Student: The target is the ribosomal processing cysteine protease Prp from a Clostridiales bacterium, possibly just one domain of it, and the binder is a nanobody. One tryptophan in a strand of the target stands out at the site. What does it offer a binder? These are the two sequences, numbered straight along each chain.
Target: MIRIVIWKDTKGNILGFSSEGHAGYEEEGKDIICASISTLFTTAVNALEEQLSWKDFYMVTGNESNFCEVWTPEGITDKERETANVILKTIIRGILDVEESVREEYGSDYLQVTTKTK
Starting design: QVQLVESGGGLVQAGDSLRLSCAASGRTSDIYAMGWFRQALGKEREFVAVILGEEDKTYYTDSVKGRFTISRDNAKNTVYLQMNSLKPEDTAVYYCARVEGHRRNINFEPSSFDYWGQGTQVTVSS

Predicted starting complex, target first:
């Protein structure tokens, strides 16, 4: 099971997201779920870094938990917030599309996405 | 340039408790992994516990699960290791370790951490 949590503030800004777990054990077709989420996470990190020059805004573990997270830094400007929202909402659209496809093809046991407000 | 200062080590008897503290200073970020390694005489430095992420994710080596608790106070840039039910096998020099969040895979090996304290001795006698 991959569990993704998306964090928003009360104004609808995307504060960050996290991912934990594995979907792919040697079953055919399940490895693409992990690959899709990994690509979306990496794209989010690279896009934020390239567009905003942010540093130290994400963490990735290489152990069995496969925990990773991205968080918008404190003290960012309104313009930075707008750019981050575009990037992060685009990535989230991709995550939700993967979740829907996985649910239709394999059921709900491989990938779950939850949204929380801070 | 992050500096780590450990405190709280000492000599205790089996079954006792100790609390280790590690204060980080210097140029720190909000996203980091920080934790504890230990090195017994004649052995390699081994992972004990780590805390990371905005949601305070914690990981422990199997031999300390249920006995040791890692926690942090981000306002003080300090990480704590509460060590309960200490055993002679817990005797070691305990090192605080930290890495800032960025393009890094963290596998809880010593090579994953950039900053280290000088270590504090914990000795558990029978």
């Amino acid at each position: 099971m991959i569990r993704i949590v998306i964090w928003k503030d009360t104004k609808g800004n995307i504060l960050g997201f996290s991912s934990e777990g594995h979907a792919g054990y040697e079953e055919e077709g399940k490895d693409i779920i992990c690959a899709s989420i990994s690509t979306l996470f990496t794209t989010a990190v690279n896009a934020l870094e390239e567009q905003l020059s942010w540093k130290d805004f994400y963490m990735v573990t290489g152990n069995e938990s496969n925990f990773c997270e991205v968080w918008t830094p404190e003290g960012i400007t309104d313009k930075e917030r707008e750019t981050a929202n575009v990037i992060l909402k685009t990535i989230i659209r991709g995550i939700l599309d993967v979740e829907e496809s996985v649910r239709e093809e394999y059921g709900s046991d491989y990938l779950q996405v939850t949204t929380k407000t801070k | 340039q992050v500096q780590l200062v450990e405190s709280g080590g000492g000599l205790v008897q089996a079954g006792d408790s100790l609390r280790l503290s590690c204060a980080a200073s210097g140029r720190t970020s909000d996203i980091y992994a920080m934790g504890w390694f230990r090195q017994a005489l004649g052995k390699e430095r081994e992972f004990v516990a780590v805390i990371l992420g905005e949601e305070d994710k914690t990981y422990y080596t199997d031999s300390v699960k249920g006995r040791f608790t890692i926690s942090r106070d981000n306002a003080k840039n300090t990480v704590y290791l509460q060590m309960n039910s200490l055993k002679p096998e817990d005797t070691a020099v305990y090192y605080c370790a930290r890495v800032e969040g960025h393009r890094r895979n963290i596998n809880f090996e010593p090579s994953s951490f950039d900053y280290w304290g000088q270590g504090t001795q914990v000795t558990v006698s029978s």

Tutor: That residue is the target's W71, a broad aromatic side chain that is mostly nonpolar, so it rewards close packing. Around it lie more nonpolar residues (W7, F57, Y58, M59, F67), several acids (E20, D56, E69, E74) and a lone base, K118. In the starting design, the binder's I31 and E54 pack on W71, K57 forms a salt bridge with the target's E20, and the CDR3 backbone pairs with Y58, V60 and G62. Everything discussed here, structures and outcomes alike, is computed by modelling the complex and judging its interface; nothing has been measured. Whether any of these designs binds is unknown.

Student: Trial 1 is R103→S, in CDR3. Is it a favourable change for binding the target?

Tutor: Neutral by prediction, neither favourable nor harmful, so the reference stays as it is. R103 hydrogen-bonds to the target's N46, packs on Y58 and makes a backbone hydrogen bond to Y58. S103 only grazes Y58, M59 and V60, as expected of so small a side chain. The binder's H102 gains a hydrogen bond to D56, which may offset part of the loss.

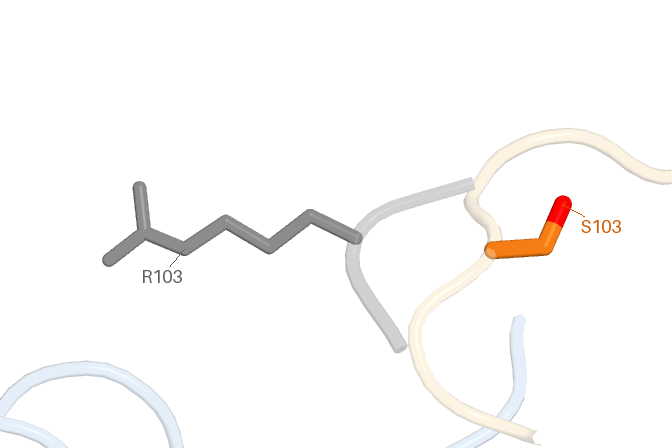
Close-up of R103→S, with the old side chain in gray and the new one in orange; no target residue, which would be blue, is close enough to be drawn. These views use one predicted model apiece and draw its polar contacts as dashes; some don't hold up in repeat predictions, and the text doesn't count them.

Student: Trial 2 is S29→F + E55→L + I106→V, one mutation in each CDR. Rate it: helps, hurts, or neutral?

Tutor: Hurts, according to the predictions, and the reference is unchanged. There, S29 packs on the target's D56, E55 packs on W7, and I106 packs on M59 while its backbone pairs with V60 and G62. With all three replaced, the model finds no pose it can trust. The contacts therefore can't explain the result, and no single mutation can be blamed.

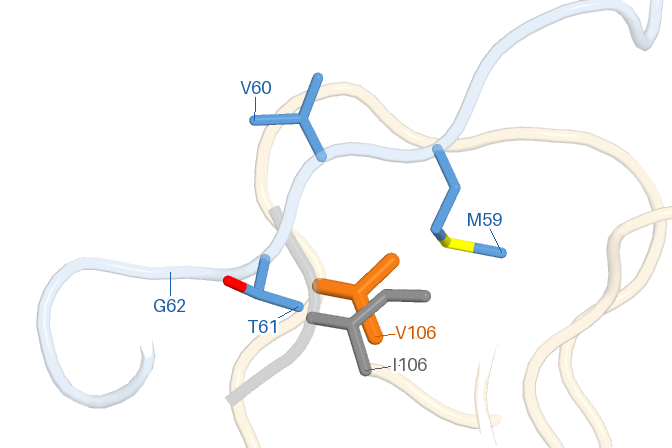
Close-up of I106→V near the target's M59, V60, T61 and G62.

Student: Trial 3 is I31→Y, in CDR1. Would it help or hurt the interaction with the target?

Tutor: Help, the predictions say. I31 packs on the target's F57, Y58, M59 and W71. Y31 keeps all of that, packs on E69 too, and hydrogen-bonds both to E69 and to its backbone. The likely reason is polarity: tyrosine has a hydroxyl that isoleucine lacks. Elsewhere, the binder's E55 gains a hydrogen bond to S18, while R103 loses its bond to N46. Y31 is carried forward in the new reference.

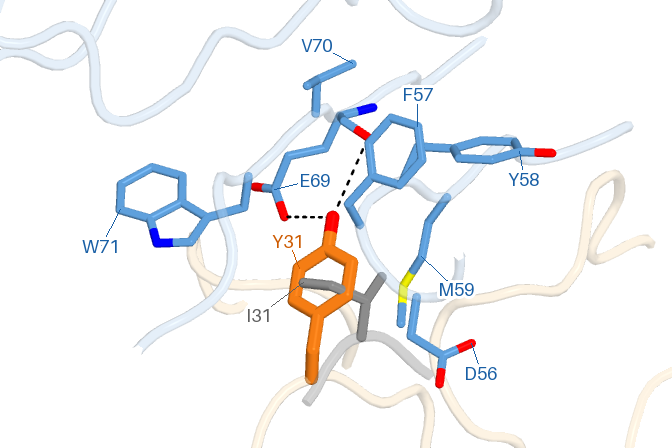
Close-up of I31→Y, with the target's F57, Y58, M59, E69 and W71 among the residues drawn.

Student: Trial 4 is Y31→L + K57→L + R103→I, one mutation per CDR. Stronger binder, weaker binder, or no change?

Tutor: Weaker binder, by prediction, so Y31, K57 and R103 all stay. In the reference, Y31 has the contacts just described, K57 forms a salt bridge with the target's E20 and packs on F67, and R103 merely brushes Y58. The triple variant has no reliable pose to compare. Leucine at 57 has no charge to offer E20, which may contribute, but the three effects can't be separated.

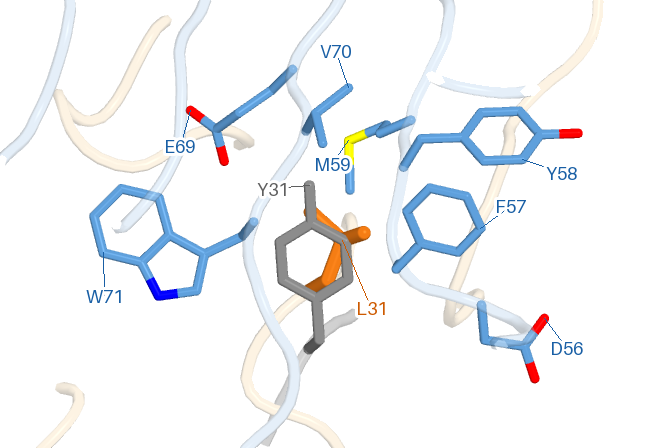
Close-up of Y31→L, with the target's F57, Y58, M59, E69 and W71 among the residues drawn.

Student: Trial 5 is G53→A + N105→S, in CDR2 and CDR3. Is that favourable for binding the target?

Tutor: No, unfavourable, and by a wide margin in the predictions. The reference keeps G53, which lightly touches the target's M59 and E69, and N105, whose side chain hydrogen-bonds to the backbone of G62. Both replacements look modest, yet the variant gives no dependable pose. The contacts don't show why, or which mutation matters more.

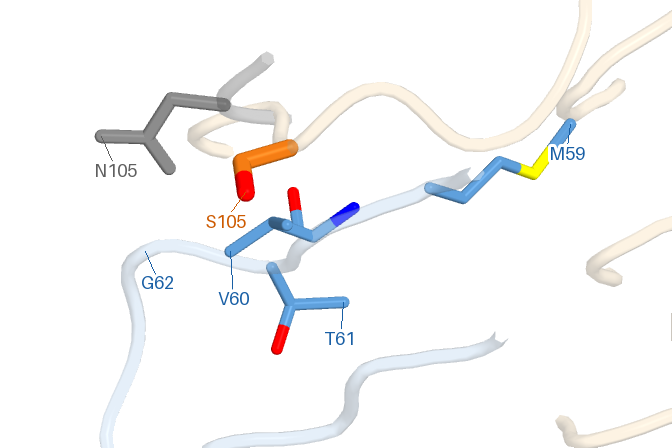
Close-up of N105→S, laid onto the earlier design's pose, near the target's M59, V60, T61 and G62.

Student: Trial 6 is G101→P alone, in CDR3. Helps, hurts, or neutral?

Tutor: Hurts, with a large predicted drop, and G101 stays in the reference. That glycine makes only slight contact with the target's D56, F57, Y58 and M59, so little seems to be at stake. The proline variant has no trustworthy pose, and the cause stays open. Since nothing else changes, the loss does belong to this mutation, at least in this background.

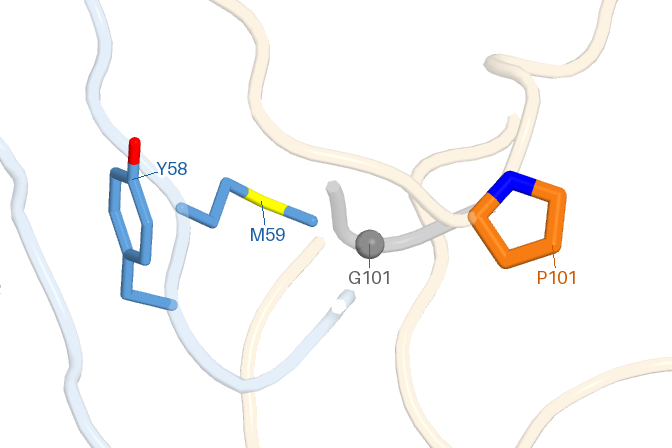
Close-up of G101→P near the target's Y58 and M59.

Student: Trial 7 is E54→R + E55→A + G101→P, two mutations in CDR2 and one in CDR3. Would they help or hurt?

Tutor: Help, as modelled, and all three enter the new reference. E54 packs on the target's W71 and forms a salt bridge with K118. R54 keeps the packing and forms its salt bridge with E74 instead, and its backbone hydrogen-bonds to K118 as well as E69. E55 gives up hydrogen bonds to W7 and S18, but A55 packs on W7 and no longer holds a negative charge close to E69. P101 packs on D56 and M59. Less charge repulsion is a plausible reason, though the trio can't be split, and proline at 101 fared badly by itself in trial 6.

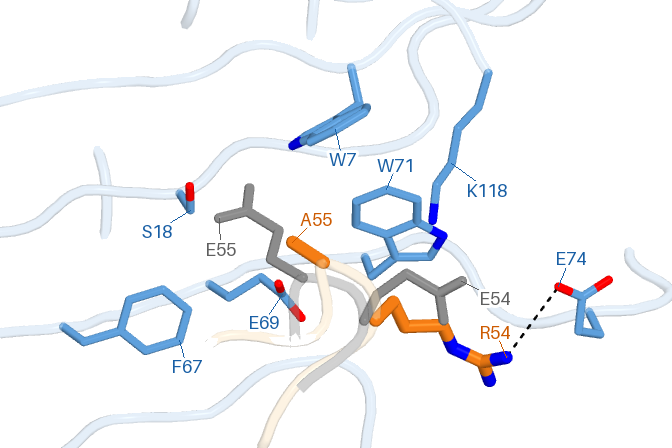
Close-up of E54→R and E55→A, with the target's W7, E69, W71, E74 and K118 among the residues drawn.

Student: Trial 8 is Y31→L + Y59→M, in CDR1 and CDR2. Which bin: stronger, weaker, or no change?

Tutor: Weaker binder, the predictions suggest, so both tyrosines stay. L31 still packs on the target's F57, Y58, M59 and E69, but loses D56 and both hydrogen bonds to E69. Y59 hydrogen-bonds to E20 and packs on S65 and F67, whereas the methionine there packs only on N63. Neither replacement has a hydroxyl, so lost polar contacts probably matter, though the two losses come together. New hydrogen bonds from the binder's R103 to N46 and Y58 don't make up for them.

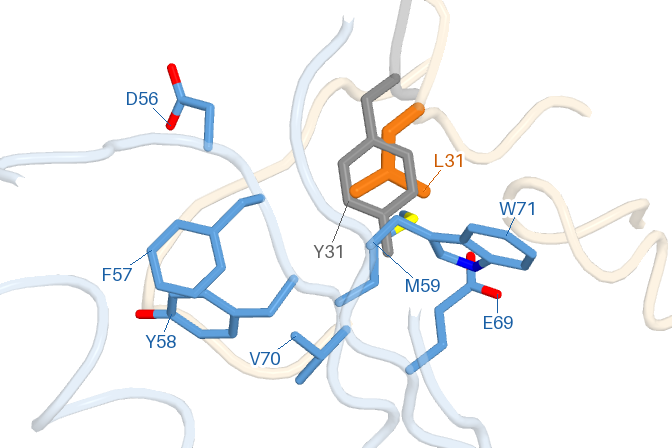
Close-up of Y31→L, with the target's D56, F57, Y58, M59, E69 and W71 among the residues drawn.

Student: Trial 9 is P101→A + I106→P, both in CDR3. Is the pair favourable?

Tutor: No, it is predicted to be unfavourable, and the reference keeps P101 and I106. P101 packs on the target's D56 and M59, while A101 only skims that area, perhaps because alanine is smaller. I106 packs on M59 and pairs through its backbone with V60 and G62. P106 packs on T61 instead and keeps only the G62 pairing. Either change could be responsible.

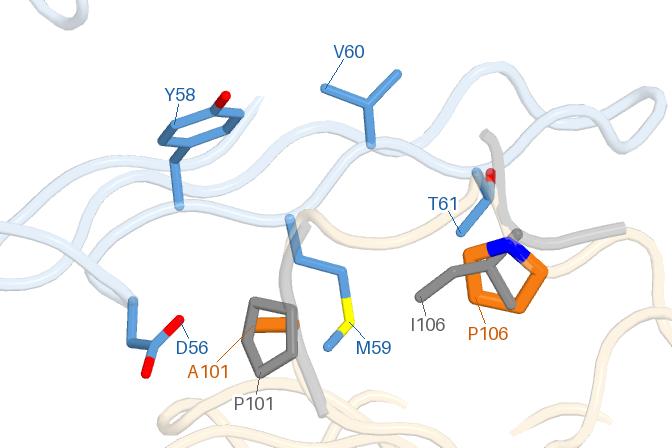
Close-up of P101→A and I106→P near the target's D56, Y58, M59, V60 and T61.

Student: Trial 10 is P101→G, the reverse of an earlier mutation, on the current reference. Rate it.

Tutor: Hurts, by prediction, so P101 stays. G101 has no side chain to pack, and it just grazes the target's D56 and M59, along with K55, F57 and Y58. The binder's Y31 regains its packing on W71, but that doesn't rescue the ranking. This is a single mutation, so here proline is favoured over glycine, the opposite of trial 6. The background decides.

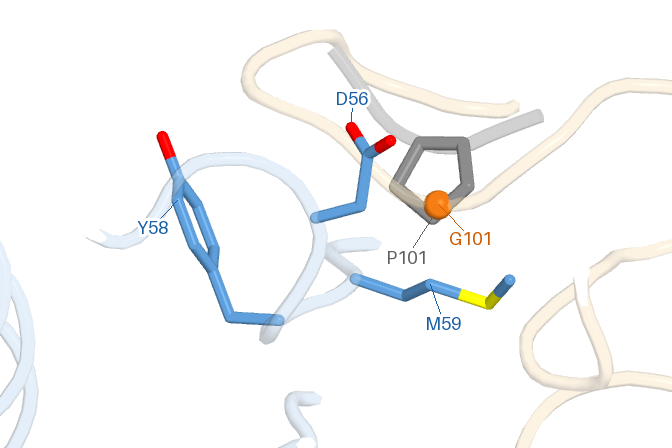
Close-up of P101→G near the target's D56, Y58 and M59.

Student: Trial 11 is Y31→L + G53→E, in CDR1 and CDR2. Help or hurt?

Tutor: Help, with a large predicted gain, and both mutations are carried forward. L31 gives up tyrosine's hydrogen bonds to the target's E69 but packs on W71 as well as F57, Y58, M59 and E69. E53 has no steady contact with the target. The binder's D30 now packs on E74 and hydrogen-bonds to its backbone, despite the like charges, while R54 loses its salt bridge with E74. Leucine's nonpolar side chain plausibly suits W71, but the contacts don't account for so large a gain. Y31→L also sat in two losing combinations, so it can't claim the credit.

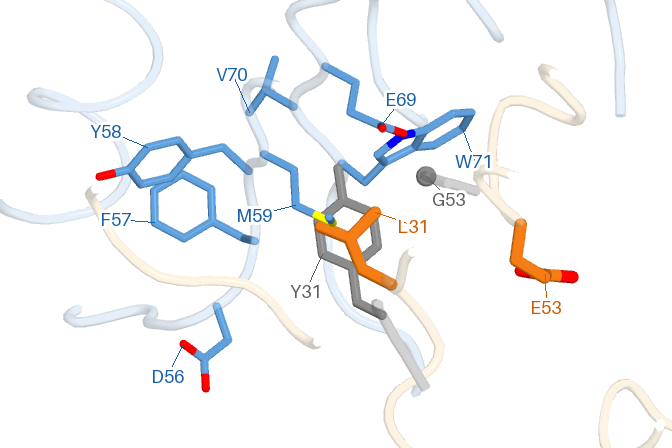
Close-up of Y31→L and G53→E, with the target's F57, Y58, M59, E69 and W71 among the residues drawn.

Student: Trial 12 is P101→V + N107→S, both in CDR3. Stronger, weaker, or no change?

Tutor: Weaker binder, and far weaker as predicted, so the reference holds. P101 packs on the target's D56 and M59, and N107 only lightly meets G62 and N63. The variant settles into no reliable pose, which leaves both the cause and the share of each mutation unknown.

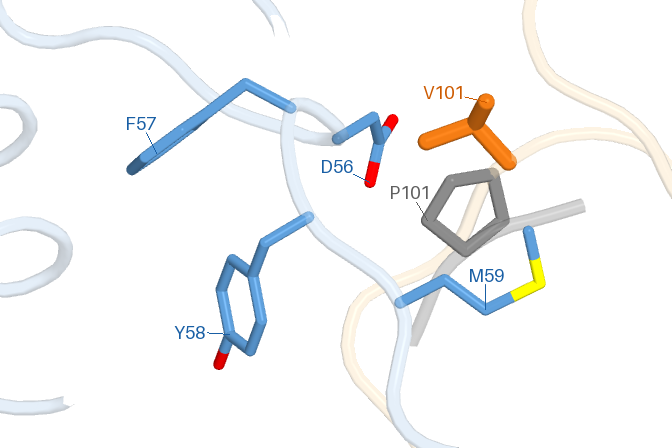
Close-up of P101→V near the target's D56, F57, Y58 and M59.

Student: Trial 13 is L52→F + I106→V, in CDR2 and CDR3. Is it a favourable change?

Tutor: Yes, favourable in the predictions, and both mutations join the reference. L52 packs on the target's T61 and F67, and F52 adds M59, as a larger aromatic side chain plausibly would. V106 keeps its backbone pairing with V60 but loses G62 and the packing on T61. Nearby, K57 now packs on E20, and Y59 on S65 and F67, while F108 loses contacts with G62 and N63. The gains gather around position 52, but the pair was tested only together.

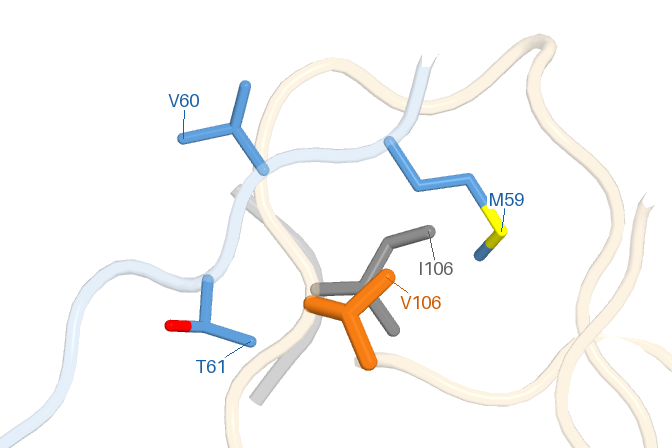
Close-up of I106→V near the target's M59, V60 and T61.

Student: Trial 14 is R54→D + Y59→L, both in CDR2. Helps, hurts, or neutral?

Tutor: Hurts, and severely by prediction, so R54 and Y59 remain. R54 packs on the target's W71, its side chain hydrogen-bonds to the backbone of T72, and its own backbone bonds to K118. Y59 hydrogen-bonds to E20 and packs on S65 and F67. No confident structure exists for the variant. Leucine can't replace the tyrosine's hydrogen bond, which may be part of the story, but the shares can't be divided.

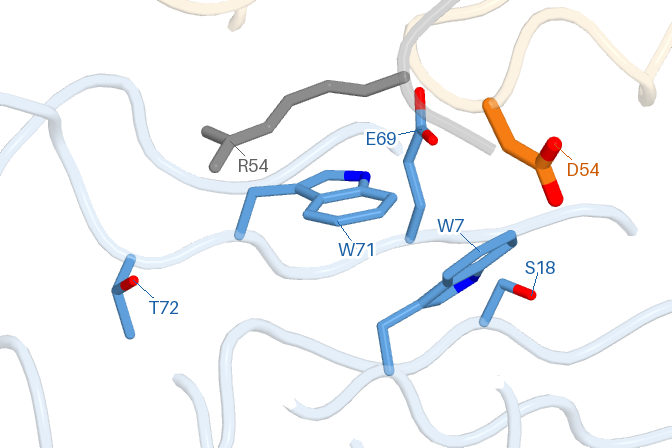
Close-up of R54→D near the target's W7, S18, E69, W71 and T72.

Student: Trial 15 is F52→M alone, in CDR2. Would it help or hurt?

Tutor: Hurt, the model indicates, and F52 stays. The new methionine still packs on the target's M59 and F67 but loses T61. Elsewhere, the binder's N107 loses its hydrogen bond to the backbone of G62, while Y59 gains packing on E20. Methionine has no aromatic ring, which may be why it covers less here. As a single mutation, this supports phenylalanine at 52 directly.

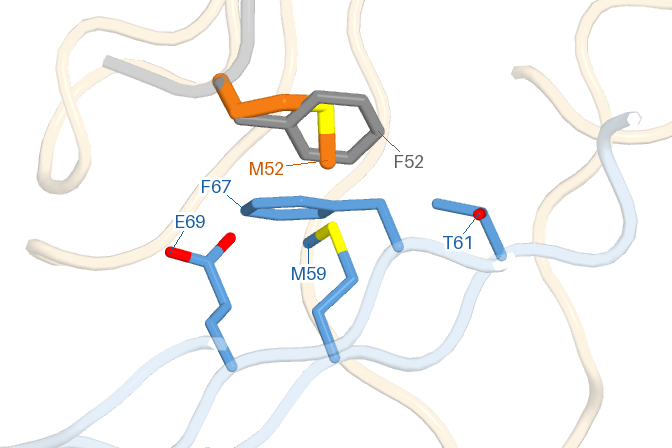
Close-up of F52→M near the target's M59, T61, F67 and E69.

Student: Trial 16 is P101→V + N105→D, both in CDR3. Which bin?

Tutor: Weaker binder, by prediction, so the reference keeps P101 and N105. The mutated positions hold on to their partners: V101 packs on the target's D56 and M59, and D105 on T61 and G62. The shifts lie elsewhere. The binder's L31 loses M59 and R54 loses its hydrogen bond to the backbone of T72, while R103 gains packing on Y58 and V106 on M59. Those losses may matter, but the contacts explain little.

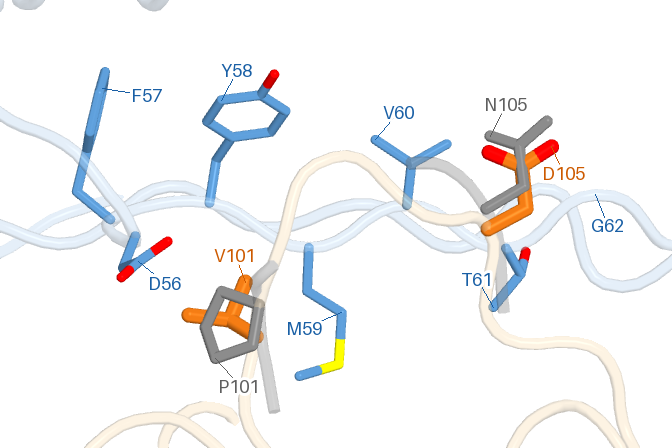
Close-up of P101→V and N105→D, with the target's D56, M59, T61 and G62 among the residues drawn.

Student: Trial 17 is R54→I + P101→M, in CDR2 and CDR3. Is that favourable?

Tutor: No, unfavourable, with a large predicted loss, so nothing changes in the reference. The arginine's packing on the target's W71 and its side-chain hydrogen bond to the backbone of T72 are at stake, as is P101's packing on D56 and M59. No pose can be trusted for the variant. Isoleucine's side chain can't hydrogen-bond, a possible factor, but the two mutations remain tangled.

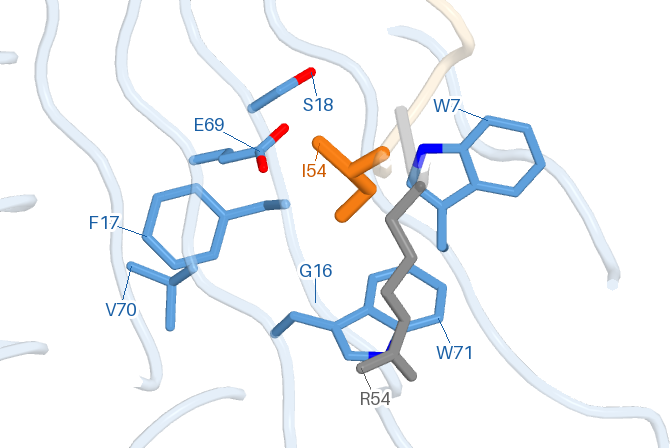
Close-up of R54→I, with the target's W7, S18, E69 and W71 among the residues drawn.

Student: Trial 18 is D30→L + P101→K, in CDR1 and CDR3. Rate it.

Tutor: Hurts, again by a large predicted margin, and the reference stands. D30 hydrogen-bonds to the backbone of the target's E74 and packs on it. L30 keeps only the packing, since its side chain is nonpolar; that loss may outweigh the relief from like charges. K101 still packs on M59 but loses D56. N105 and N107 also lose their packing on G62, while Y59 gains E20 and R103 gains Y58. The pair can't be separated.

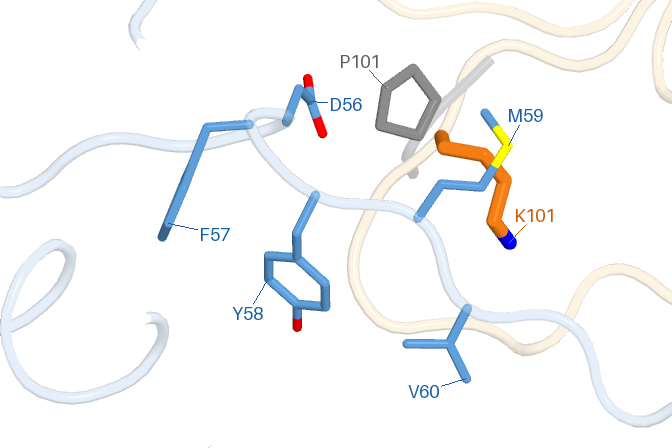
Close-up of P101→K near the target's D56, F57, Y58, M59 and V60.

Student: Which design comes out best overall?

Tutor: The one from trial 13. It differs from the start by I31→L + L52→F + G53→E + E54→R + E55→A + G101→P + I106→V. It is predicted to be far better than the starting design, and its modelled interface is confident.
Final design: QVQLVESGGGLVQAGDSLRLSCAASGRTSDLYAMGWFRQALGKEREFVAVIFERADKTYYTDSVKGRFTISRDNAKNTVYLQMNSLKPEDTAVYYCARVEPHRRNVNFEPSSFDYWGQGTQVTVSS

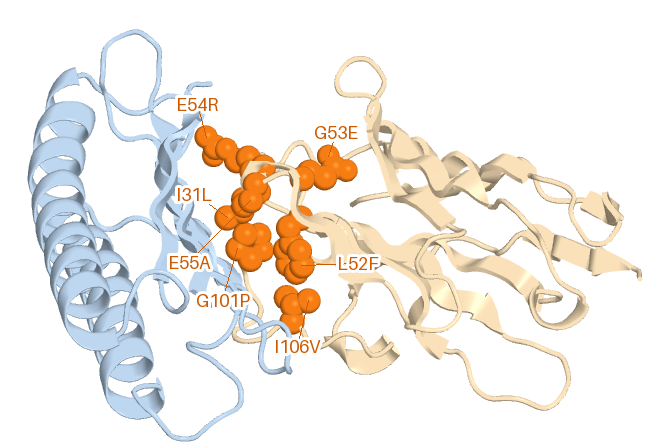
The whole final complex, with the target in pale blue, the binder in pale orange, and the side chains that differ from the start as orange spheres.

Student: So what does this target want from a binder?

Tutor: The predictions favor nonpolar packing on the target's W71, F57, Y58, M59 and F67, framed by polar contacts at the edges. At 52, a large aromatic is best supported: phenylalanine arrived in a winning pair, and methionine alone lost. At 31, a sizeable side chain that packs on W71 and its neighbours is favored. Tyrosine beat isoleucine, and leucine won only alongside G53→E, so the best choice depends on the background.

At 54, arginine is favored, with its reach to W71 and T72; aspartate and isoleucine both came with large losses, though always beside another mutation. Keep K57 for its salt bridge with E20, Y59 for its hydrogen bond to E20, and D30 for E74's backbone. Replacements there lost every time, but never alone. N105 and N107, near G62, are also best left as they are, with the same doubt.

At 101, proline is favored in the later backgrounds and harmful in an early one, so retest it whenever its surroundings change. At 106, valine works beside F52, but it also sat in a losing trio. Be wary of trading polar or charged side chains for nonpolar ones near the target's acids, and of crediting one mutation with what a group achieved.